# Antibody substitutions against a DUF2147 domain-containing protein

Target, a DUF2147 domain-containing protein from Hyphomicrobiales: MRIHKTSARAALFGFATLAFACTGSALAQDVSGTWLRDTGASRVRFAKCGEAMCGMLAWLKDTNGPAKVGQRIFYDMKPSGAGKWSGSAFNPEDGKTYSGTMSLSGDILTTSGCVLGGMICRSVKWSRAN

Starting Fv, with heavy chain (HC) and light chain (LC) each numbered sequentially: VH: EVQLVQSGAEVKKPGASVKVSCKASGYTFTDSIPHWVRQAPGQGLEWIGGIVVARRTAFYRRKFQGRVTMTADTSTSTVYMELSSLRSEDTAVYYCARGTDDSDTYFLYWGQGTLVTVSS VL: DVQVTQSPSSLSASVGDRVTITCRSSQSTDGPVGASYLSWYLHKPGKAPQLLIYEASKRASGVPDRFSGSGSGTDFTLTISSLQPEDFATYYCQQASLISYTFGQGTKVEIK

Folding the sequences together gives this model.
Amino acid sequence: MRIHKTSARAALFGFATLAFACTGSALAQDVSGTWLRDTGASRVRFAKCGEAMCGMLAWLKDTNGPAKVGQRIFYDMKPSGAGKWSGSAFNPEDGKTYSGTMSLSGDILTTSGCVLGGMICRSVKWSRAN
Amino acid sequence: EVQLVQSGAEVKKPGASVKVSCKASGYTFTDSIPHWVRQAPGQGLEWIGGIVVARRTAFYRRKFQGRVTMTADTSTSTVYMELSSLRSEDTAVYYCARGTDDSDTYFLYWGQGTLVTVSS
Amino acid sequence: DVQVTQSPSSLSASVGDRVTITCRSSQSTDGPVGASYLSWYLHKPGKAPQLLIYEASKRASGVPDRFSGSGSGTDFTLTISSLQPEDFATYYCQQASLISYTFGQGTKVEIK
Repeated sequence: MRIHKTSARAALFGFATLAFACTGSALAQDVSGTWLRDTGASRVRFAKCGEAMCGMLAWLKDTNGPAKVGQRIFYDMKPSGAGKWSGSAFNPEDGKTYSGTMSLSGDILTTSGCVLGGMICRSVKWSRAN
Repeated sequence: EVQLVQSGAEVKKPGASVKVSCKASGYTFTDSIPHWVRQAPGQGLEWIGGIVVARRTAFYRRKFQGRVTMTADTSTSTVYMELSSLRSEDTAVYYCARGTDDSDTYFLYWGQGTLVTVSS
Repeated sequence: DVQVTQSPSSLSASVGDRVTITCRSSQSTDGPVGASYLSWYLHKPGKAPQLLIYEASKRASGVPDRFSGSGSGTDFTLTISSLQPEDFATYYCQQASLISYTFGQGTKVEIK
């Protein structure tokens, strides 16, 4: 239904302002890399696509279904707040494209497909898989 | 305590319309997505549609698109389902239902049901 | 639309029997976009349906532990470990995807 407002991934706020490595850290909530679905059924790899993030299926437990390895699932995921992105999501199970969101809280990535202008969403949780 | 109380039984002729109400209490009505489900005699449960109360935006099973209208009245915490161009096969018990505050993927709370009979 | 098929359509059983009912969905619950969910209900004539199991395997509050659900993807099972007299009813599975909600056709459990 709604996107959870969790505490934004707090990069520590203290006196770290002196570190050069922190100056670009608005994007340091980095979703790049490979993520394992909480059910173990799939892995998705996020990488930059232009100025956005895109996610493609990197692995599937069941290769007999409609989803295919290498298939782009998340498109044009642009920052929409601290630890949050919005864009598009393609669902291979029904062949439809939805509005997509994702949020990062610690090591848990939550992605959602949404309809009706974001009024109804269904979420999927992911953990880092390296 | 969550309660869903529906309007009474209706008898209608083919071609008419029926409007069934479902009054909610015990939860924040504006945060809810009430659904309607029916069961015709000798048949299984059939989902009809739902309404996002906060935006008064309804969504329907394709089979009912064009014949069903769902509305909500936040001042009375009541949802309505109107089914038009009634046919004999629309004879059924109609239920309103909802999930929980956390999920609308299953139906935990149900109204008592409203029998709608369509006969000549 | 998602199709949901139950098996069997009916069965006869005695008190104390173990009963299993299967549900197959045309759309996997394990898809990578927008999780979908499977639930189970009990329905008796003249009464509203009662939720038994949600999210494939979680018992609703107040549901006895003789009811259990299992399965993932497209194939799911409801098990009643020891049938009681109050369990003679029709059972439905139901899949929810984004805005598609589909019940199976039902399984009537009758006294032998």

All structures and outcomes here were computed predictions, and no binding was measured.

## CDR-L1, CDR-L3 and CDR-H2

The first design carried LC P32L in CDR-L1, where proline rested against target Leu57 and Pro92. As a variant of the starting antibody, it was predicted to be about equally effective, and it was not kept. Leucine also reached target Ile73, while LC Val33 gained a backbone hydrogen bond to target Gly113 but left Phe74. These changes may have cancelled out.

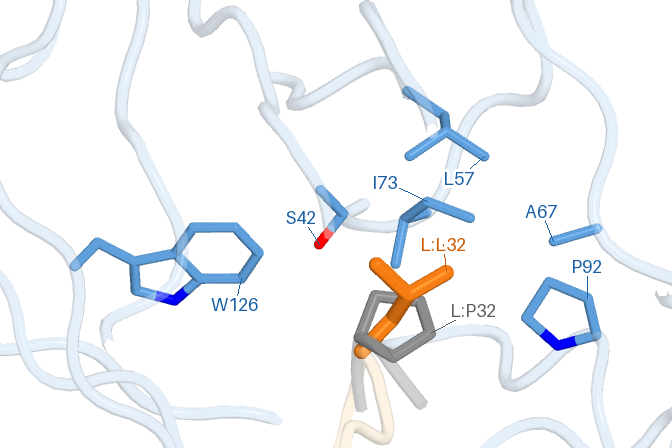
LC P32L near target Leu57, Ile73 and Pro92, with the old side chain gray, the new one orange and target residues blue. These views use one predicted model apiece and draw its polar contacts as dashes; a bond that most other predictions lack is treated as absent in the text.

LC L98H replaced a CDR-L3 leucine that touched target Tyr98, Val115, Cys121 and Arg122, its backbone hydrogen-bonded to Arg122. Grafting it onto the running best loosened the predicted grip. Histidine gave up those contacts and hydrogen-bonded to target Asp94, suggesting that a polar ring suited the largely hydrophobic patch poorly.

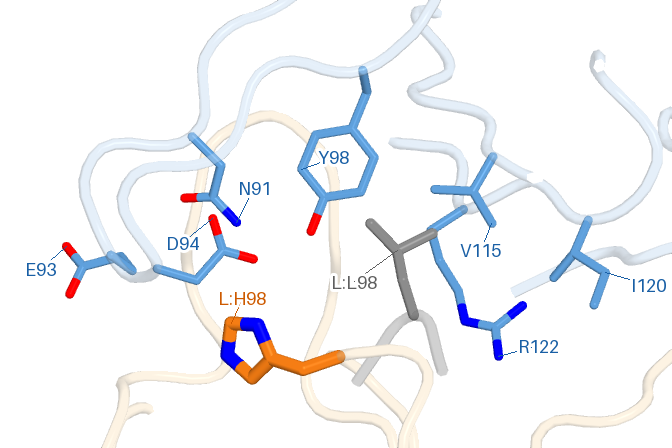
LC L98H with target Asp94, Tyr98, Val115 and Arg122.

The next design paired HC V52I with LC G34F. The CDR-H2 valine lay against target Met119 and Ile120, while the CDR-L1 glycine only grazed target Gly113, Arg122 and Val124. When both were introduced, predicted binding improved, and this became the running best. Isoleucine kept the same partners, and phenylalanine met target Ala89, Phe90, Asn91, Tyr98 and Gly113. The ring plausibly filled empty space, although this design alone could not separate the substitutions.

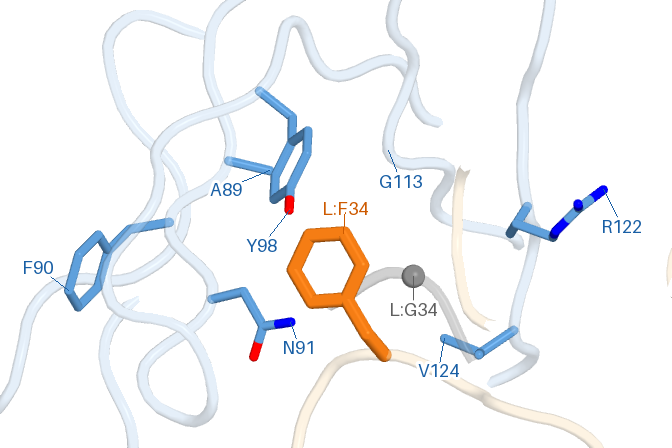
LC G34F with target Ala89, Phe90, Asn91, Tyr98 and Gly113.

LC I99L changed a CDR-L3 isoleucine that contacted target Val115 and Ile120. With it, the modelled binder appeared to hold about as tightly, so the running best stood. Leucine exchanged target Ile120 for Leu116, and LC Ser97 and Leu98 lost their backbone hydrogen bonds to target Arg122. Similar hydrophobic coverage may explain the tolerance.

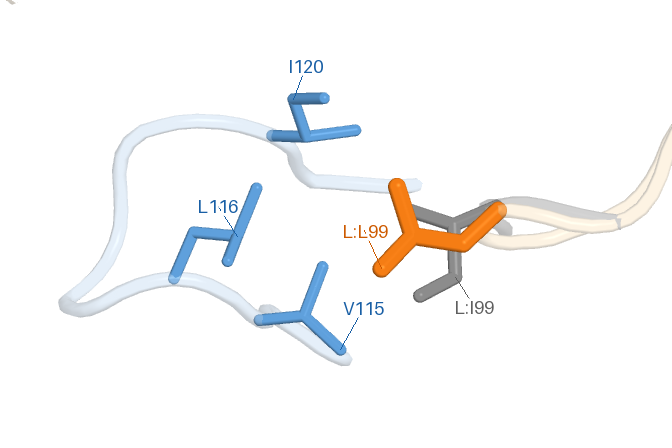
LC I99L with target Val115, Leu116 and Ile120.

HC T57M came with LC G31Y. The threonine touched target Leu116 and Met119, and the glycine backbone hydrogen-bonded to target Arg37. Under this variant, interaction was predicted to be disfavoured. Methionine retained only Leu116, while tyrosine kept the hydrogen bond and reached target Glu93. Losing either the Met119 contact or glycine's flexibility could have been responsible.

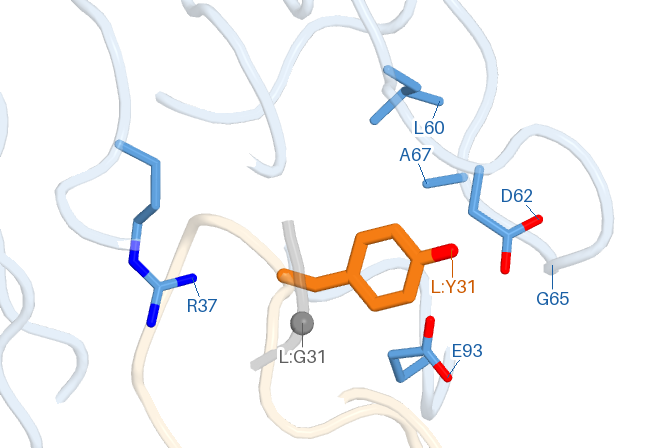
LC G31Y with target Arg37 and Glu93.

HC A58P and LC K58S altered CDR-H2 and CDR-L2 residues with no lasting target contact. The predicted upshot was about the same binding, and neither was kept. The new residues did not engage the target either, which probably explained the result.

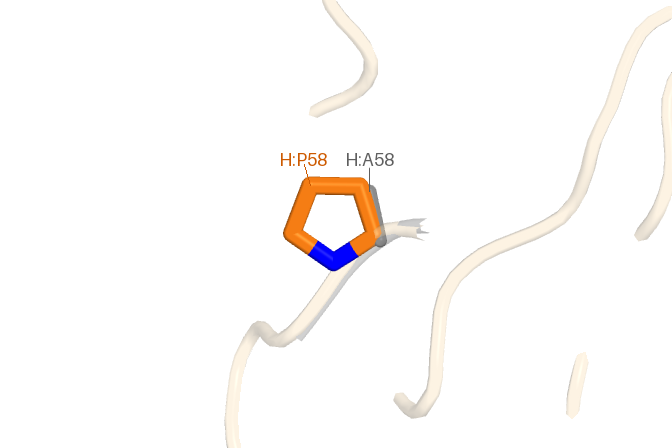
HC A58P, with the old binder laid onto the new pose and no target residue near enough to draw.

## The light chain at the target strands, and CDR-H3

LC P32L was tried again, now alongside HC Ile52 and LC Phe34. Here the proline touched target Leu60 and Glu93, with a backbone hydrogen bond to Ser42. This variant was a stronger predicted binder and became the running best. Leucine settled against target Leu57, Ile73 and Pro92, as in the first design. Because proline had since shifted off that patch, the same substitution probably had more to offer.

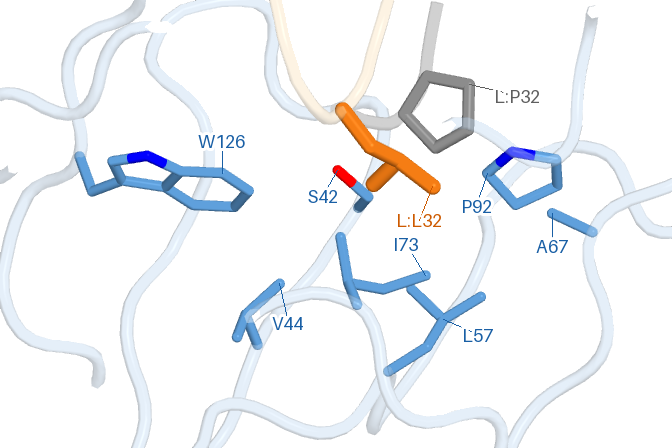
LC P32L with target Ser42, Leu57, Ile73 and Pro92.

LC L98T replaced the leucine lying against target Tyr98, Gly113, Val115, Ile120, Cys121 and Arg122. Grafting it onto the running best greatly loosened the modelled grip. Threonine preserved the backbone hydrogen bond to Arg122 but packed against only Tyr98 and Val115. It was probably too short and polar to fill the site.

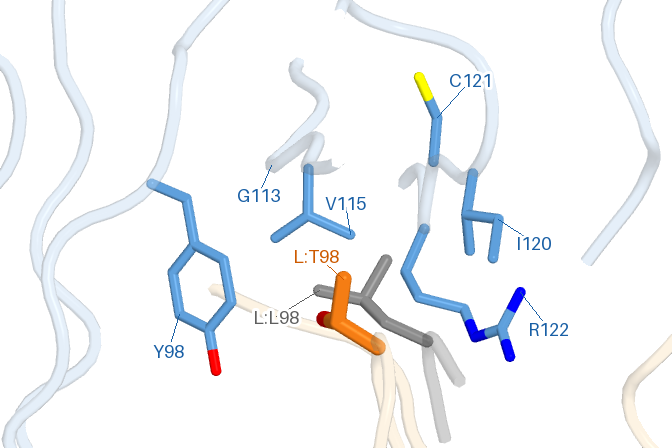
LC L98T with target Tyr98, Val115, Cys121 and Arg122.

HC D101S changed a CDR-H3 aspartate that had no consistent target partner. When it was introduced, computed binding stayed about the same, and the running best was retained. Serine found no partner either, so the charge there seemed unimportant.

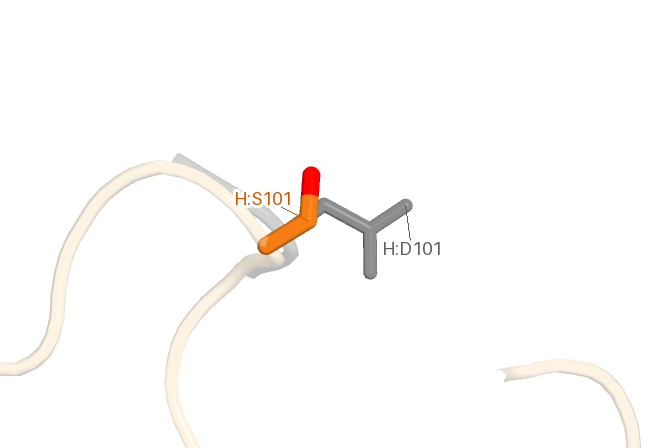
HC D101S, with no target residue near enough to draw.

LC A35S and LC S36Q were made together in CDR-L1. The alanine only brushed target Arg37, Arg122, Ser123 and Val124, and the serine made no persistent contact. With both, the modelled binder appeared to bind more tightly, and it became the running best. LC Ser35 hydrogen-bonded to target Arg37 and the Ser123 backbone, while LC Gln36 remained unengaged. LC Asp30 also gained a backbone hydrogen bond to target Arg37, and LC Tyr37 met target Arg122. A small hydroxyl plausibly suited these polar neighbours, but neither substitution was tested alone.

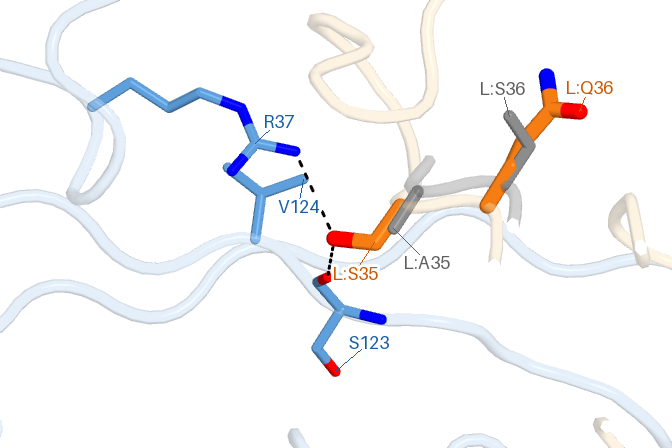
LC A35S and LC S36Q with target Arg37, Ser123 and Val124.

## Around target Tyr98 and Arg122

LC F34Y was combined with LC L98W. Both old residues contacted target Tyr98 and Arg122, and the leucine also touched Gly113, Val115 and Cys121. Under this variant, the predicted interaction was strongly disfavoured. The new rings kept most of those partners, but LC Asp30 lost its hydrogen bond to target Arg37 and its contact with Ala41, and LC Val33 lost its hydrogen bond to target Gly113. Extra bulk from either substitution may have displaced CDR-L1.

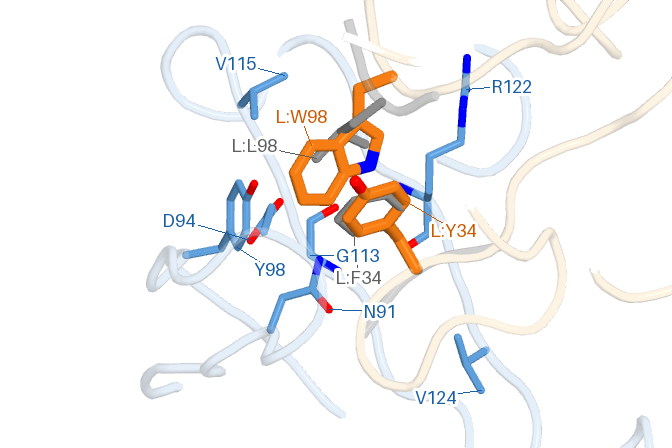
LC L98W and LC F34Y with target Tyr98, Gly113, Val115 and Arg122.

LC F34G restored the original glycine in place of the ring lying against target Tyr98 and Arg122. The prediction was that it bound far worse. Glycine merely skimmed target Arg122, Ser123 and Val124, and the links from LC Asp30 to target Arg37 and LC Tyr37 to target Arg122 disappeared. This single reversion showed that LC Phe34 mattered in this background, probably by filling space and supporting its loop.

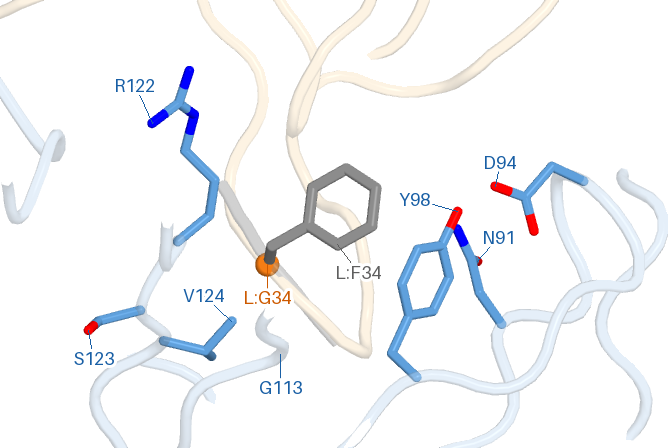
LC F34G with target Tyr98, Arg122, Ser123 and Val124.

HC D104T and LC E55L replaced a CDR-H3 aspartate in marginal contact with target Arg122 and a CDR-L2 glutamate with no regular target partner. The variant was a weaker predicted binder than the running best. Neither new residue added contacts, and LC Asp30 lost its hydrogen bond to target Arg37. Direct contacts explained little, though removing negative charge may have reduced attraction to the target's arginines.

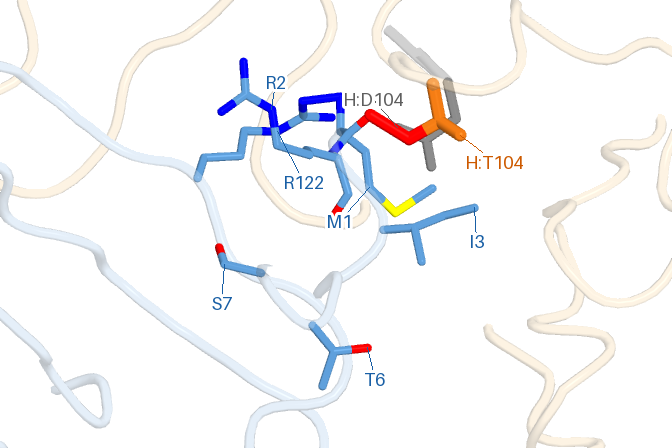
HC D104T with target Arg2, Thr6 and Arg122.

## The heavy chain near target Met119

HC T57V and HC D102T changed a threonine touching target Met119 and an aspartate salt-bridged to target Arg2. Grafting them onto the running best left the predicted grip essentially unchanged, and they were not kept. Valine held on to Met119, while HC Thr102 made no stable contact. The salt bridge seemed dispensable, unless valine offset its loss.

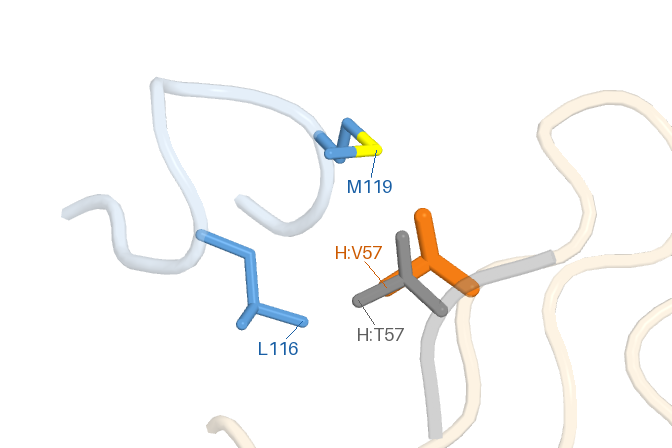
HC T57V with target Leu116 and Met119.

HC I52L was paired with LC Q27Y. The isoleucine sat against target Met119 and Ile120, and the glutamine against target Glu93. When both were introduced, predicted binding weakened sharply. Leucine lost Ile120, and tyrosine moved to hydrogen-bond with target Asp94. HC Thr57 left target Met119, and LC Asp30 and Ser35 lost their hydrogen bonds to target Arg37, although LC Thr29 gained one. Contacts on both chains seemed disturbed, so neither substitution could be singled out.

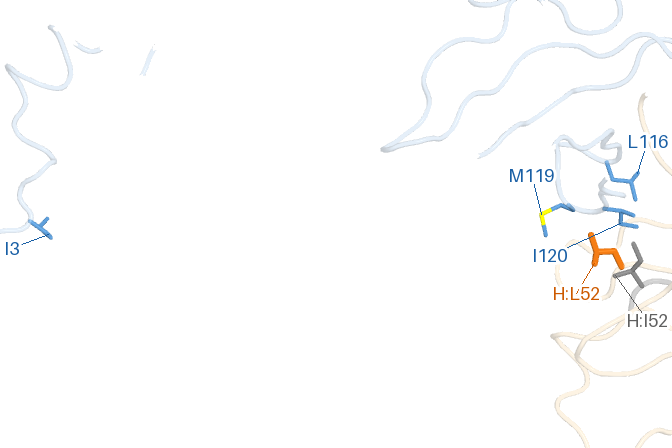
HC I52L with target Leu116, Met119 and Ile120.

## The whole interface

The best design overall carried HC V52I and LC P32L, G34F, A35S and S36Q. It was predicted to bind far better than the start, with a confidently modelled interface.

Its sequence: VH: EVQLVQSGAEVKKPGASVKVSCKASGYTFTDSIPHWVRQAPGQGLEWIGGIIVARRTAFYRRKFQGRVTMTADTSTSTVYMELSSLRSEDTAVYYCARGTDDSDTYFLYWGQGTLVTVSS VL: DVQVTQSPSSLSASVGDRVTITCRSSQSTDGLVFSQYLSWYLHKPGKAPQLLIYEASKRASGVPDRFSGSGSGTDFTLTISSLQPEDFATYYCQQASLISYTFGQGTKVEIK

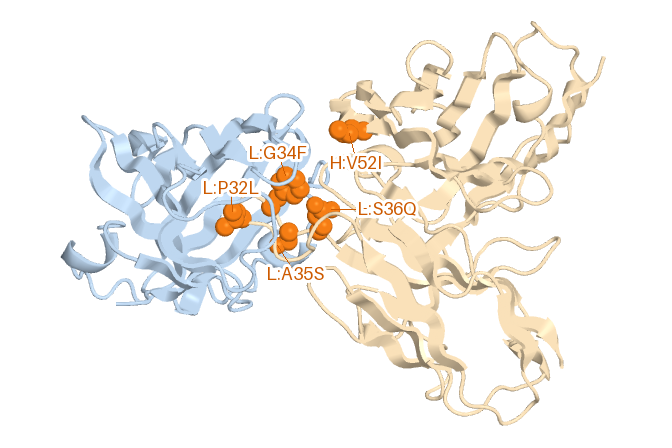
The final complex, with the target pale blue, the binder pale orange and side chains that differ from the start as orange spheres.

The predictions favoured an interface carried mainly by CDR-L1 and CDR-L3. At its centre, LC Phe34 and LC Leu98 supplied a hydrophobic ring and a medium aliphatic side chain against target Tyr98 and Arg122. Leucine at LC 32 covered target Leu57, Ile73 and Pro92, but helped only after LC Phe34 and HC Ile52 were present. A small hydrogen-bonding serine at LC 35, introduced with LC Gln36, was favoured beside target Arg37 and Ser123. HC Ile52 and Phe59 provided hydrophobic cover for target Ile120.

The predictions disfavoured histidine or threonine at LC 98, glycine at LC 34, and enlarging both positions together. The pairs HC T57M with LC G31Y, HC D104T with LC E55L, and HC I52L with LC Q27Y also fared worse. Several weaker designs lost CDR-L1 hydrogen bonds to target Arg37, so these looked worth preserving, whereas substitutions at the non-contacting HC 58, HC 101 and LC 58 made little predicted difference.